# Varying a nanobody against peptide deformylase

The starting design is a 120-residue nanobody modelled against peptide deformylase from an unclassified member of the Flavobacteriales. This enzyme removes the formyl group from the first methionine of newly made proteins.

Target sequence: MKLPIYIYGHPVLRKKCKIIDSSYPDLDNLITNMFDTMSGARGVGLAAPQVGLAIKLFLIDIHFIDEENNDEVFKFKRICINPEIIEKKETLQVRESEGCLSIPSLTGDVNRSNYIKVTYLDQNFKKCTEVLRGFSARVFQHEYDHLKGVLFIDYLSNEKRKMMKKKLKNIEKGKFEQLYPIVLKK

Starting nanobody: EVQLLESGGGEVQPGGSLRLSCAASGFTGGLYVDSWYRQAPGKQREWVSVILDDGNPKYAESVKGRFTISRDNAKNTLYLQMSSLRAEDTAVYYCARETLNLNKERTRSWGQGTLVTVKP

This is the structural model for those sequences.
């Protein structure tokens, strides 16, 4: 089932998310619904605050297919419960354009590490440790920030934020093309 | 926007070899995968090979063991080394770059193509 996406300005996007354990009610159904939501919105990542829940959970689903032959080319799919970044190589910063399902129609260039070492719990609450590089590292850091109430626009220069001010106000009020279900502030 | 330009096509005898090149320019970052496709006259375009961002290659069964994809990141150039060429390899070969950014934009760019003819 597709869940509504909570839009910039809603307080849940600024909350510090809490740890969960295996007793969290109906977690498997939430994860299924979050994947459906991300797929329907054509996103590659989705954090629980974006569906209204201030818990330490996000999903990554990067799936490239060969459109001509409908063959899978690249797949990176993760369920990340209580994730932690335990190493980040600050000297490997890369600047790339980012957007967010909770901030429709806006993009901005963000510096992020091209190398991180992470831990998280999978759907069965088993500990996973891995090194992420490149785009997977960027998506992980983007979704990880959501769990801390941090949005990609927080990294943009004051000049860039000034240029976006009217657009951000319009987004808060729902003044954008709505391609998926949404929840506004209030 | 990325721009792609293929070169290295030509005529070759069966069993021969060619190396195709694809120069990329205008790259803006993100996750990208580089691929070769080919299209024989009157046929649908078919996937030949892909190289992932981490350098891992994959091949269509029809070319496995005969073709090698590689990338020179310093030159921003994709290669396809073709050997043991057969008549059925005759096609226009296209390089493609699919770029995925967190800006929710998924785009694919194509080169103009380079003709490979394996003489009967």
């Amino acid at each position: 089932m597709k869940l509504p996406i909570y839009i910039y300005g809603h307080p849940v996007l600024r909350k510090k998310c809490k740890i969960i354990d295996s007793s969290y009610p109906d977690l498997d159904n939430l994860i299924t619904n979050m994947f459906d939501t991300m797929s329907g919105a054509r996103g590659v990542g989705l954090a629980a605050p974006q569906v209204g829940l201030a818990i330490k959970l996000f999903l990554i689903d990067i799936h490239f297919i060969d459109e001509e032959n409908n063959d899978e080319v690249f797949k990176f799919k993760r369920i990340c419960i209580n994730p932690e970044i335990i190493e980040k190589k600050e000297t490997l910063q890369v600047r790339e354009s980012e957007g967010c399902l909770s901030i429709p129609s806006l993009t901005g260039d963000v510096n992020r590490s091209n190398y991180i070492k992470v831990t998280y719990l999978d759907q069965n609450f088993k500990k996973c440790t891995e090194v992420l590089r490149g785009f997977s590292a960027r998506v992980f850091q983007h979704e990880y920030d959501h769990l801390k109430g941090v949005l990609f626009i927080d990294y943009l220069s004051n000049e860039k934020r000034k240029m976006m001010k009217k657009k951000l106000k319009n987004i808060e009020k729902g003044k954008f093309e709505q391609l998926y279900p949404i929840v506004l502030k209030k | 926007e990325v721009q792609l330009l293929e070169s290295g096509g030509g005529e070759v005898q069966p069993g021969g070899s060619l190396r195709l090149s694809c120069a990329a320019s205008g790259f803006t970052g993100g996750l990208y995968v580089d691929s070769w496709y080919r299209q024989a006259p009157g046929k649908q375009r078919e996937w030949v090979s892909v190289i992932l961002d981490d350098g891992n290659p994959k091949y269509a069964e029809s070319v496995k063991g005969r073709f090698t994809i590689s990338r020179d990141n310093a030159k921003n150039t994709l290669y396809l080394q073709m050997s043991s060429l057969r008549a059925e390899d005759t096609a226009v070969y296209y390089c493609a770059r699919e770029t995925l950014n967190l800006n929710k934009e998924r785009t694919r760019s194509w080169g103009q193509g380079t003709l490979v003819t394996v003489k009967p």

Residues are numbered sequentially along each chain, not by an antibody scheme. Every structure and every effect on binding described here is computed rather than measured.

The nanobody sits mainly on two of its binding loops, CDR1 and CDR3. Its L31, V33, E98, L100 and R106 gather around the target's F64, while its L31, L100 and L102 meet the target's F135. To one side, framework residues Y37 and W47 rest on the target's E68 and N69. Each step makes one substitution in the working design, the best version so far.

Step 1. L52→I rearranges a CDR2 side chain that only grazes the target's V73. The substitution is predicted to weaken affinity, so leucine stays. The variant has no reliable pose from which to read contacts. Isoleucine branches closer to the backbone than leucine does, which may be awkward here.

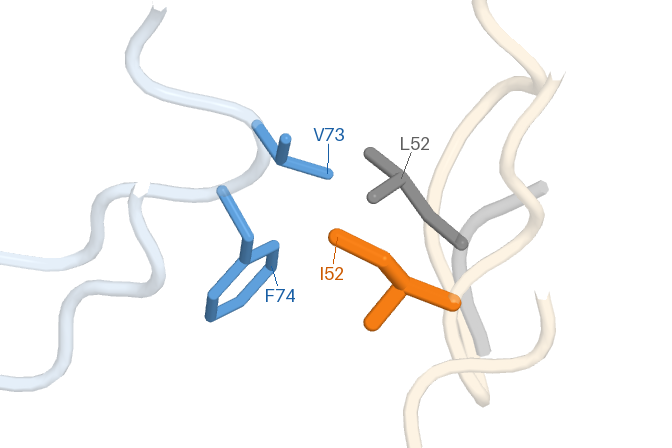
L52→I, with the old side chain in gray, the new one in orange and target residues V73 and F74 in blue. Here and below, any dashes link polar atoms that lie close in one sampled model; some don't hold up in repeat predictions, and the text doesn't count them.

Step 2. G30→Y puts a large ring on a CDR1 glycine whose backbone hydrogen bonds to the target's E96. Per the model, this probably impairs recognition of the target, and it is dropped. No convincing placement emerges, but glycine can fit spaces and backbone shapes that other residues cannot, and the loop may rely on that.

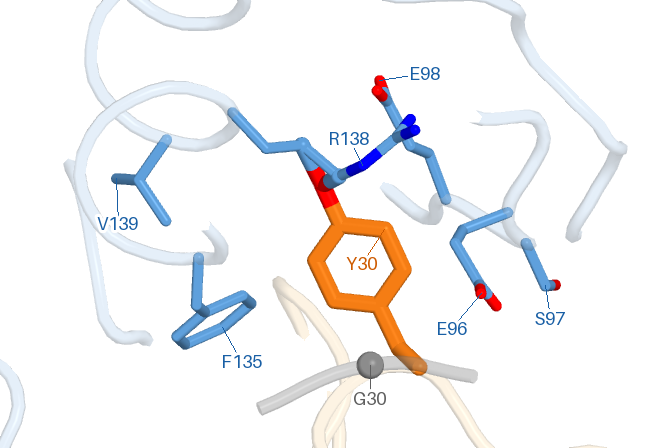
G30→Y among target residues including E96, F135 and R138.

Step 3. K104→G removes a CDR3 lysine that lies against the target's L101. The variant is predicted to be a better binder than the working design, and takes its place. The glycine only brushes the target's R42 and V44, so new contacts hardly explain the gain. Shedding a long side chain may relieve crowding or let the loop settle more comfortably.

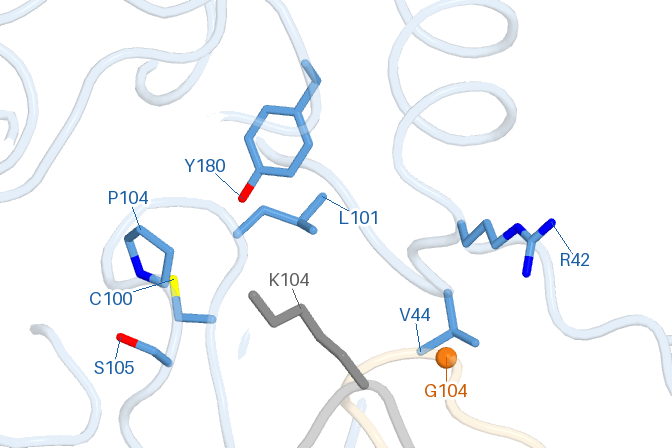
K104→G with nearby target residues including R42, V44 and L101.

Step 4. G29→A adds a methyl group to a CDR1 residue in faint contact with the target's E96. This is predicted to be detrimental to binding, and glycine is kept. The alanine skims the target's S97, while the binder's L52 and L102 lose their packing against the target's V73 and R138, respectively. Such scattered losses suggest that a small change in this loop can shift how the whole nanobody sits.

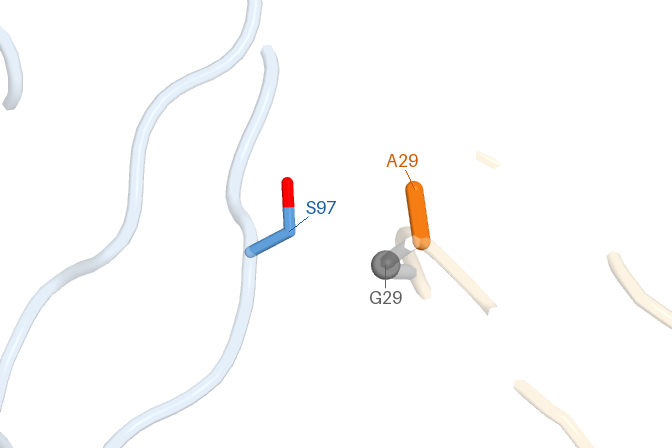
G29→A beside target residue S97, with the earlier binder laid onto the new pose.

Step 5. G104→L places a hydrophobic side chain where glycine lightly touches the target's R42 and V44. In the model, this appears to leave the nanobody far worse at binding, so G104 remains. The complex has no dependable pose. With both lysine and leucine trailing glycine, the likely problem is bulk or reduced backbone freedom, more than charge.

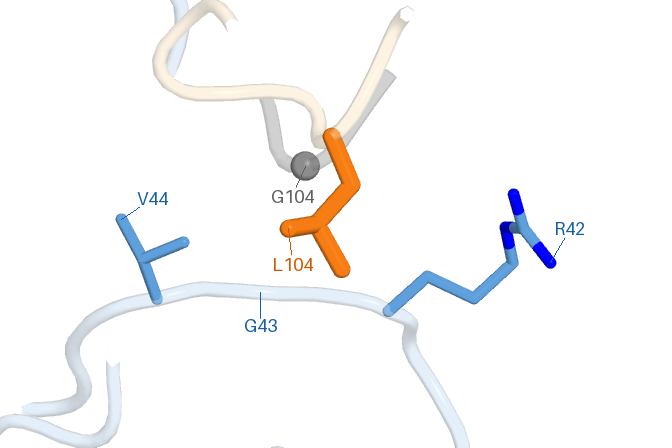
G104→L next to target residues R42, G43 and V44.

Step 6. L100→T puts a shorter, more polar residue in place of a CDR3 leucine nestled against the target's V44 and F64. The change badly hurts predicted binding and is discarded. The variant cannot be placed with confidence. Threonine probably lacks the reach and the greasy surface needed to cover this hydrophobic patch.

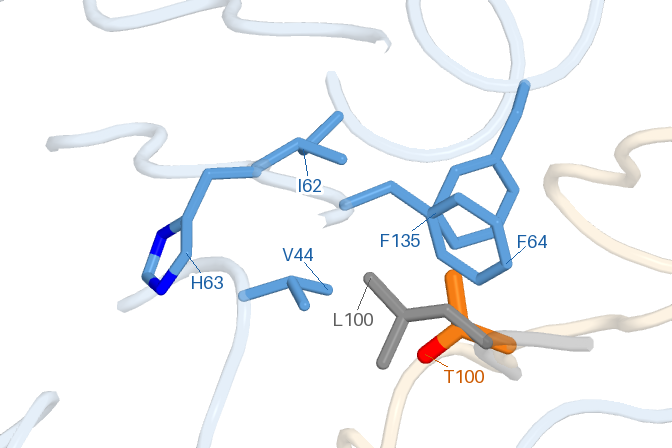
L100→T with target residues including V44, F64 and F135.

Step 7. G30→V gives a small branched side chain to the glycine whose backbone bonds to the target's E96. Computed affinity weakens, and the working design is unchanged. The hydrogen bond survives, but over in CDR3, L102 loses its contact with the target's H142. Making room for valine may nudge the binder out of its preferred seat.

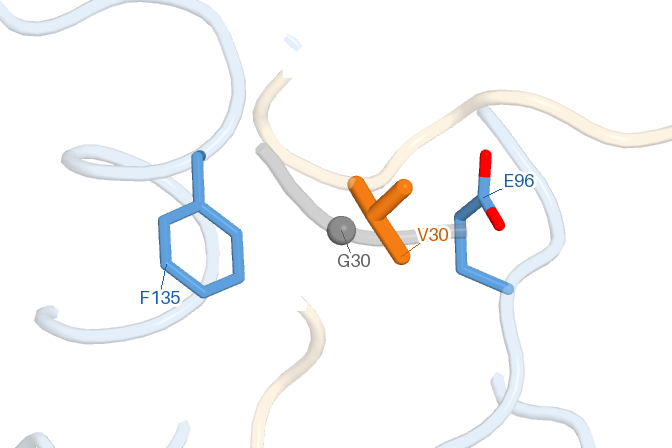
G30→V beside target residues E96 and F135.

Step 8. E98→Y replaces a glutamate in the binder's CDR3 that leans on the target's F64 and sits near the like charge of the target's E67. According to the model, this probably enhances recognition, and Y98 is carried forward alongside G104. The tyrosine presses against the target's F64 and D66. Elsewhere, the binder's V33 and K58 gain packing against the target's D66 and D71, respectively, and its Y37 forms a hydrogen bond to the target's E68. A neutral ring plausibly eases repulsion from this acidic stretch while giving F64 an aromatic partner.

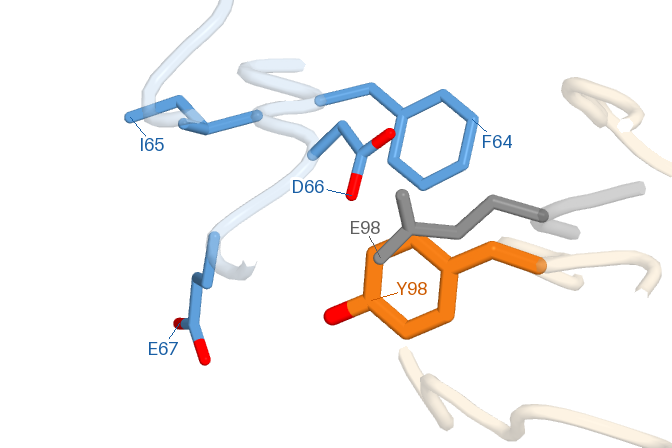
E98→Y alongside target residues F64, I65, D66 and E67.

Step 9. Y98→H puts a smaller, more polar ring where tyrosine meets the target's F64 and D66. The variant is computed to be a far worse binder than the working design, so tyrosine stays. Histidine still reaches F64 but not D66, and the binder's Y37 loses its hydrogen bond to the target's E68. Some contacts form elsewhere without making up the difference. Avoiding a negative charge seems to be only part of the job, with tyrosine's size probably mattering too.

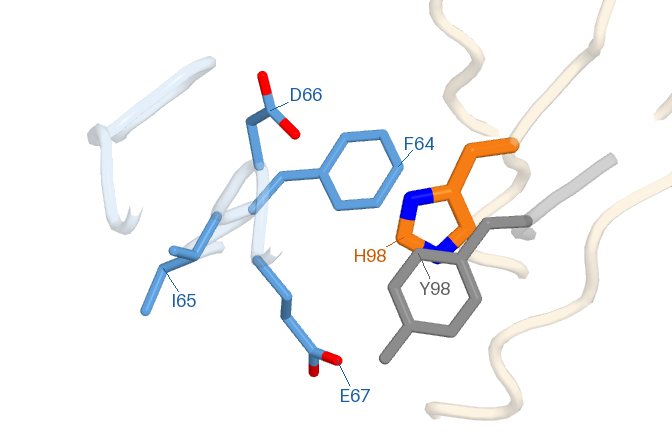
Y98→H alongside target residues F64, I65, D66 and E67.

Step 10. G30→V comes up again, now with Y98 present and the glycine backbone still bonded to the target's E96. In this binder it is predicted to be highly detrimental, and it is set aside. Valine rests against E96 without the hydrogen bond, and the binder's L102 comes away from the target's F135, although its N103 gains a bond to the backbone of the target's G99. The results at position 30 together suggest that a side chain there disturbs the fit.

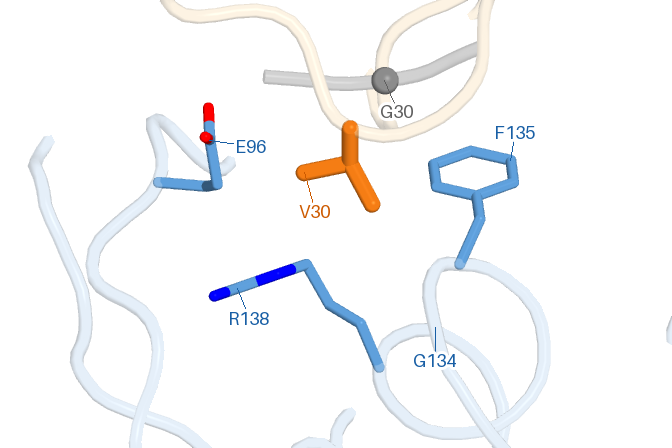
G30→V with target residues E96, G134, F135 and R138.

Step 11. G29→L installs a sizeable hydrophobic group on the glycine that just reaches the target's E96. As modelled, it leaves the nanobody much worse at binding, and G29 is retained. There is no trustworthy pose to inspect. Since alanine also falls short here, the loop may need a bend that glycine makes most easily.

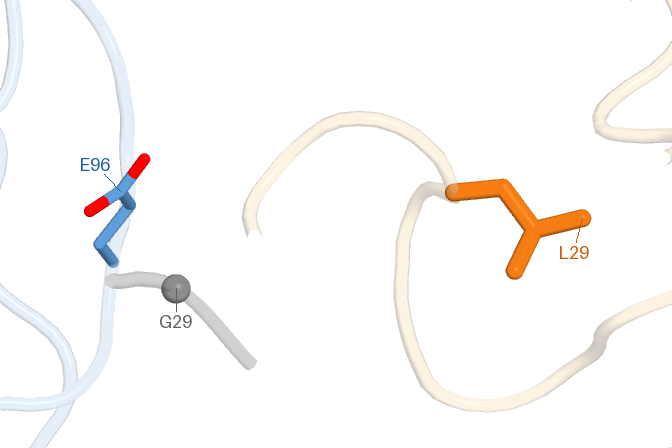
G29→L near target residue E96, with the variant laid onto the earlier design's pose.

Step 12. N101→S shortens a polar CDR3 residue that grazes the target's V44 and F135. The change is about neutral for predicted binding, and the working design keeps asparagine. Serine retains a light touch on F135. Hydrogen bonds from the binder's Y37 to the target's E68 and from its N103 to the target's C100 backbone disappear, a reminder that not every modelled contact is decisive.

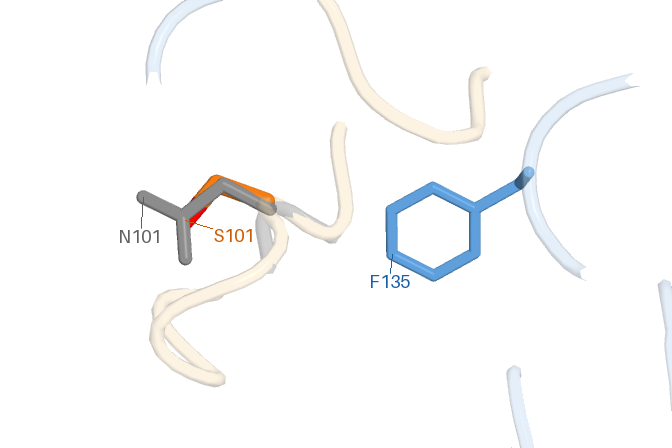
N101→S beside target residue F135.

Step 13. K58→V swaps out a CDR2 lysine that lies against the target's D71 and forms a salt bridge with it. The substitution is expected to weaken affinity, so lysine stays. Valine makes no lasting contact with the target, and the binder's V33 and L100 lose their hold on the target's D66 and V44, respectively. The simplest reading is that this acidic edge favors a long, positively charged partner.

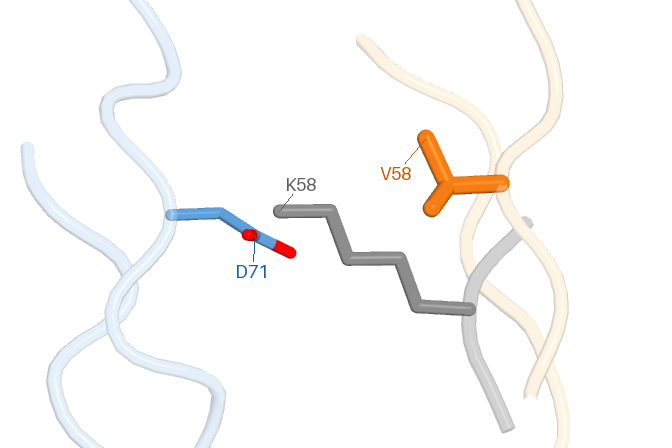
K58→V with target residue D71.

Step 14. L52→Y brings an aromatic ring and a hydroxyl to the CDR2 position where leucine only brushes the target's V73. Per the model, this probably enhances recognition greatly, and Y52 joins Y98 and G104 in the working design. Tyrosine fits against the target's D66, D71 and V73 and hydrogen bonds to both aspartates, while the binder's V33 gives up its contact with D66. It appears to span a gap that leucine leaves open, with a polar tip suited to the acidic groups on the far side.

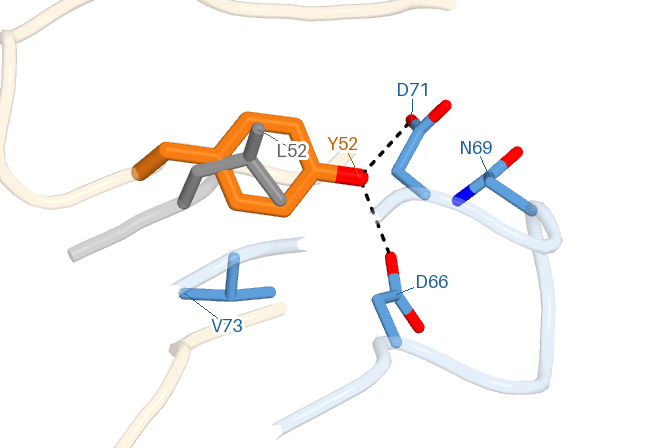
L52→Y among target residues D66, N69, D71 and V73.

Step 15. L31→W enlarges a CDR1 residue tucked among the target's F64, F74 and F135. The variant is predicted to be a far poorer binder than the working design and is not kept. Tryptophan touches the same phenylalanines, but the binder's Y52 loses its bond and packing with the target's D71, and its V33 moves from the target's V73 to F64. The big ring may act as a wedge, displacing its neighbors.

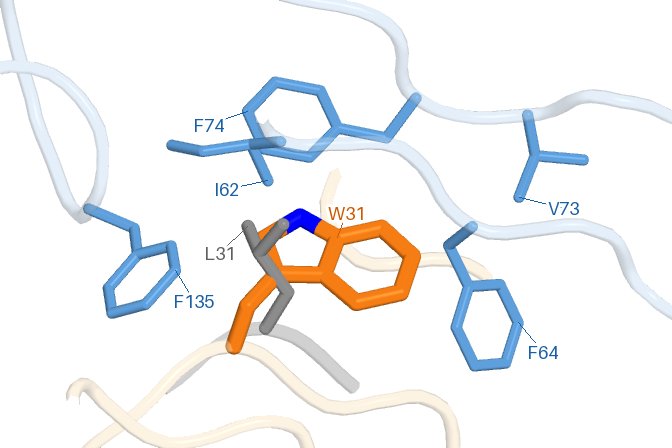
L31→W with target residues I62, F64, V73, F74 and F135.

Step 16. L31→V shortens the same leucine amid the target's F64, F74 and F135. This is computed to be detrimental to binding, and leucine remains. Valine still meets those rings, yet the binder's T28 and N103 lose hydrogen bonds to the target's backbone at S97 and C100, respectively. Perhaps the nanobody must shift to bring a shorter side chain into contact. Leucine seems the best size of those tried.

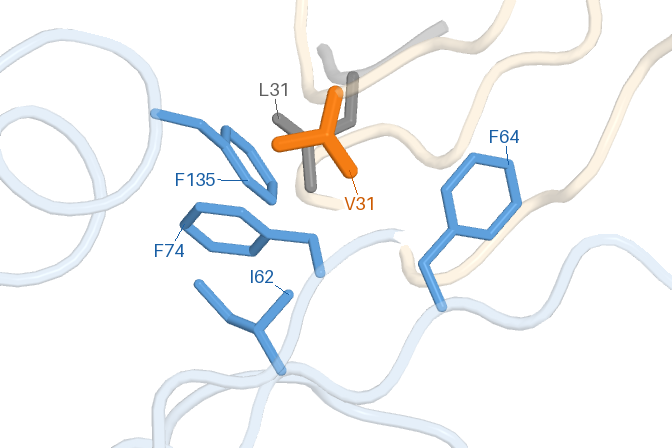
L31→V with target residues I62, F64, F74 and F135.

Step 17. V50→H introduces a polar ring at a CDR2 position in slight contact with the target's D66 and N69. In the model, it appears to leave the nanobody worse at binding, so valine stays. Histidine hydrogen bonds to the target's D66 and D71 and lies against N69 and D71, but the binder's Y52 loses both its bond and its packing with D66. The two side chains probably compete for the same partner, so the new bonds bring no net benefit.

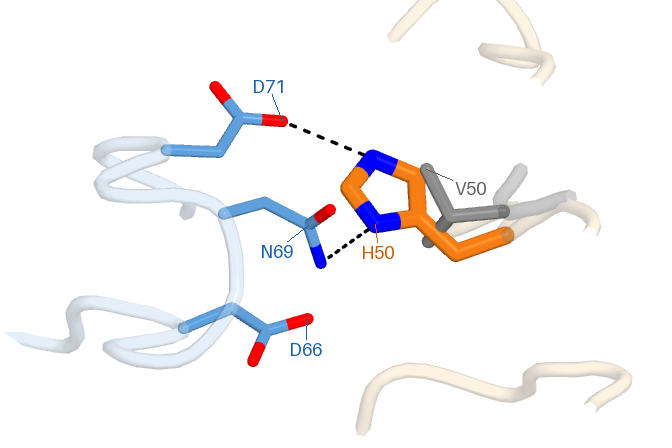
V50→H near target residues D66, N69 and D71.

The best design overall is the one from step 14, carrying L52→Y, E98→Y and K104→G. It is predicted to bind far better than the starting nanobody, and its interface is modelled with confidence.

Final nanobody: EVQLLESGGGEVQPGGSLRLSCAASGFTGGLYVDSWYRQAPGKQREWVSVIYDDGNPKYAESVKGRFTISRDNAKNTLYLQMSSLRAEDTAVYYCARYTLNLNGERTRSWGQGTLVTVKP

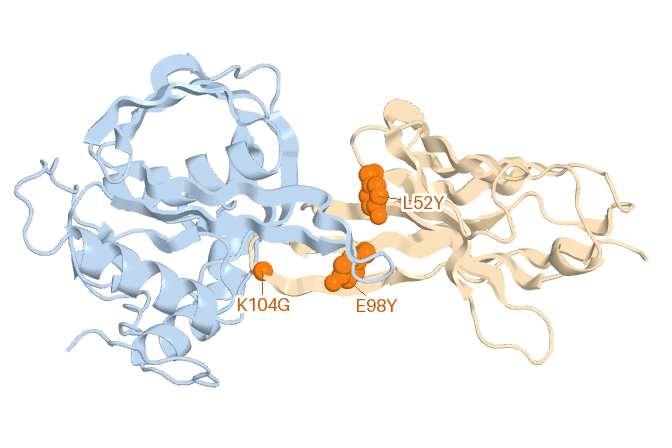
The whole final complex, with the target in pale blue, the binder in pale orange and the side chains that differ from the start as orange spheres.

Against this target, the predictions favor a well-fitted hydrophobic center. The binder's L31 sits among the target's F64, F74 and F135, its L100 covers V44 and F64, and its L102 lies against the target's E98, F135, R138 and H142. Leucine is preferred to a larger or smaller residue at 31, and to threonine at 100. Around this center, the binder's T28, N103 and R106 hydrogen bond to the target's backbone, though these positions, like L102, are untested by substitution.

Along the target's acidic stretch from D66 to D71, the predictions favor tyrosines and a positive charge on the binder: Y52 to bond with both aspartates, K58 to pair with D71, and Y98 to lie against neighboring F64. They also favor glycine at binder positions 29, 30 and 104, where the loops seem to need room or flexibility. They count against adding side chains at those glycines, putting glutamate or histidine at 98, removing the salt bridge at 58, or placing a residue at 50 that competes with Y52 for its partners.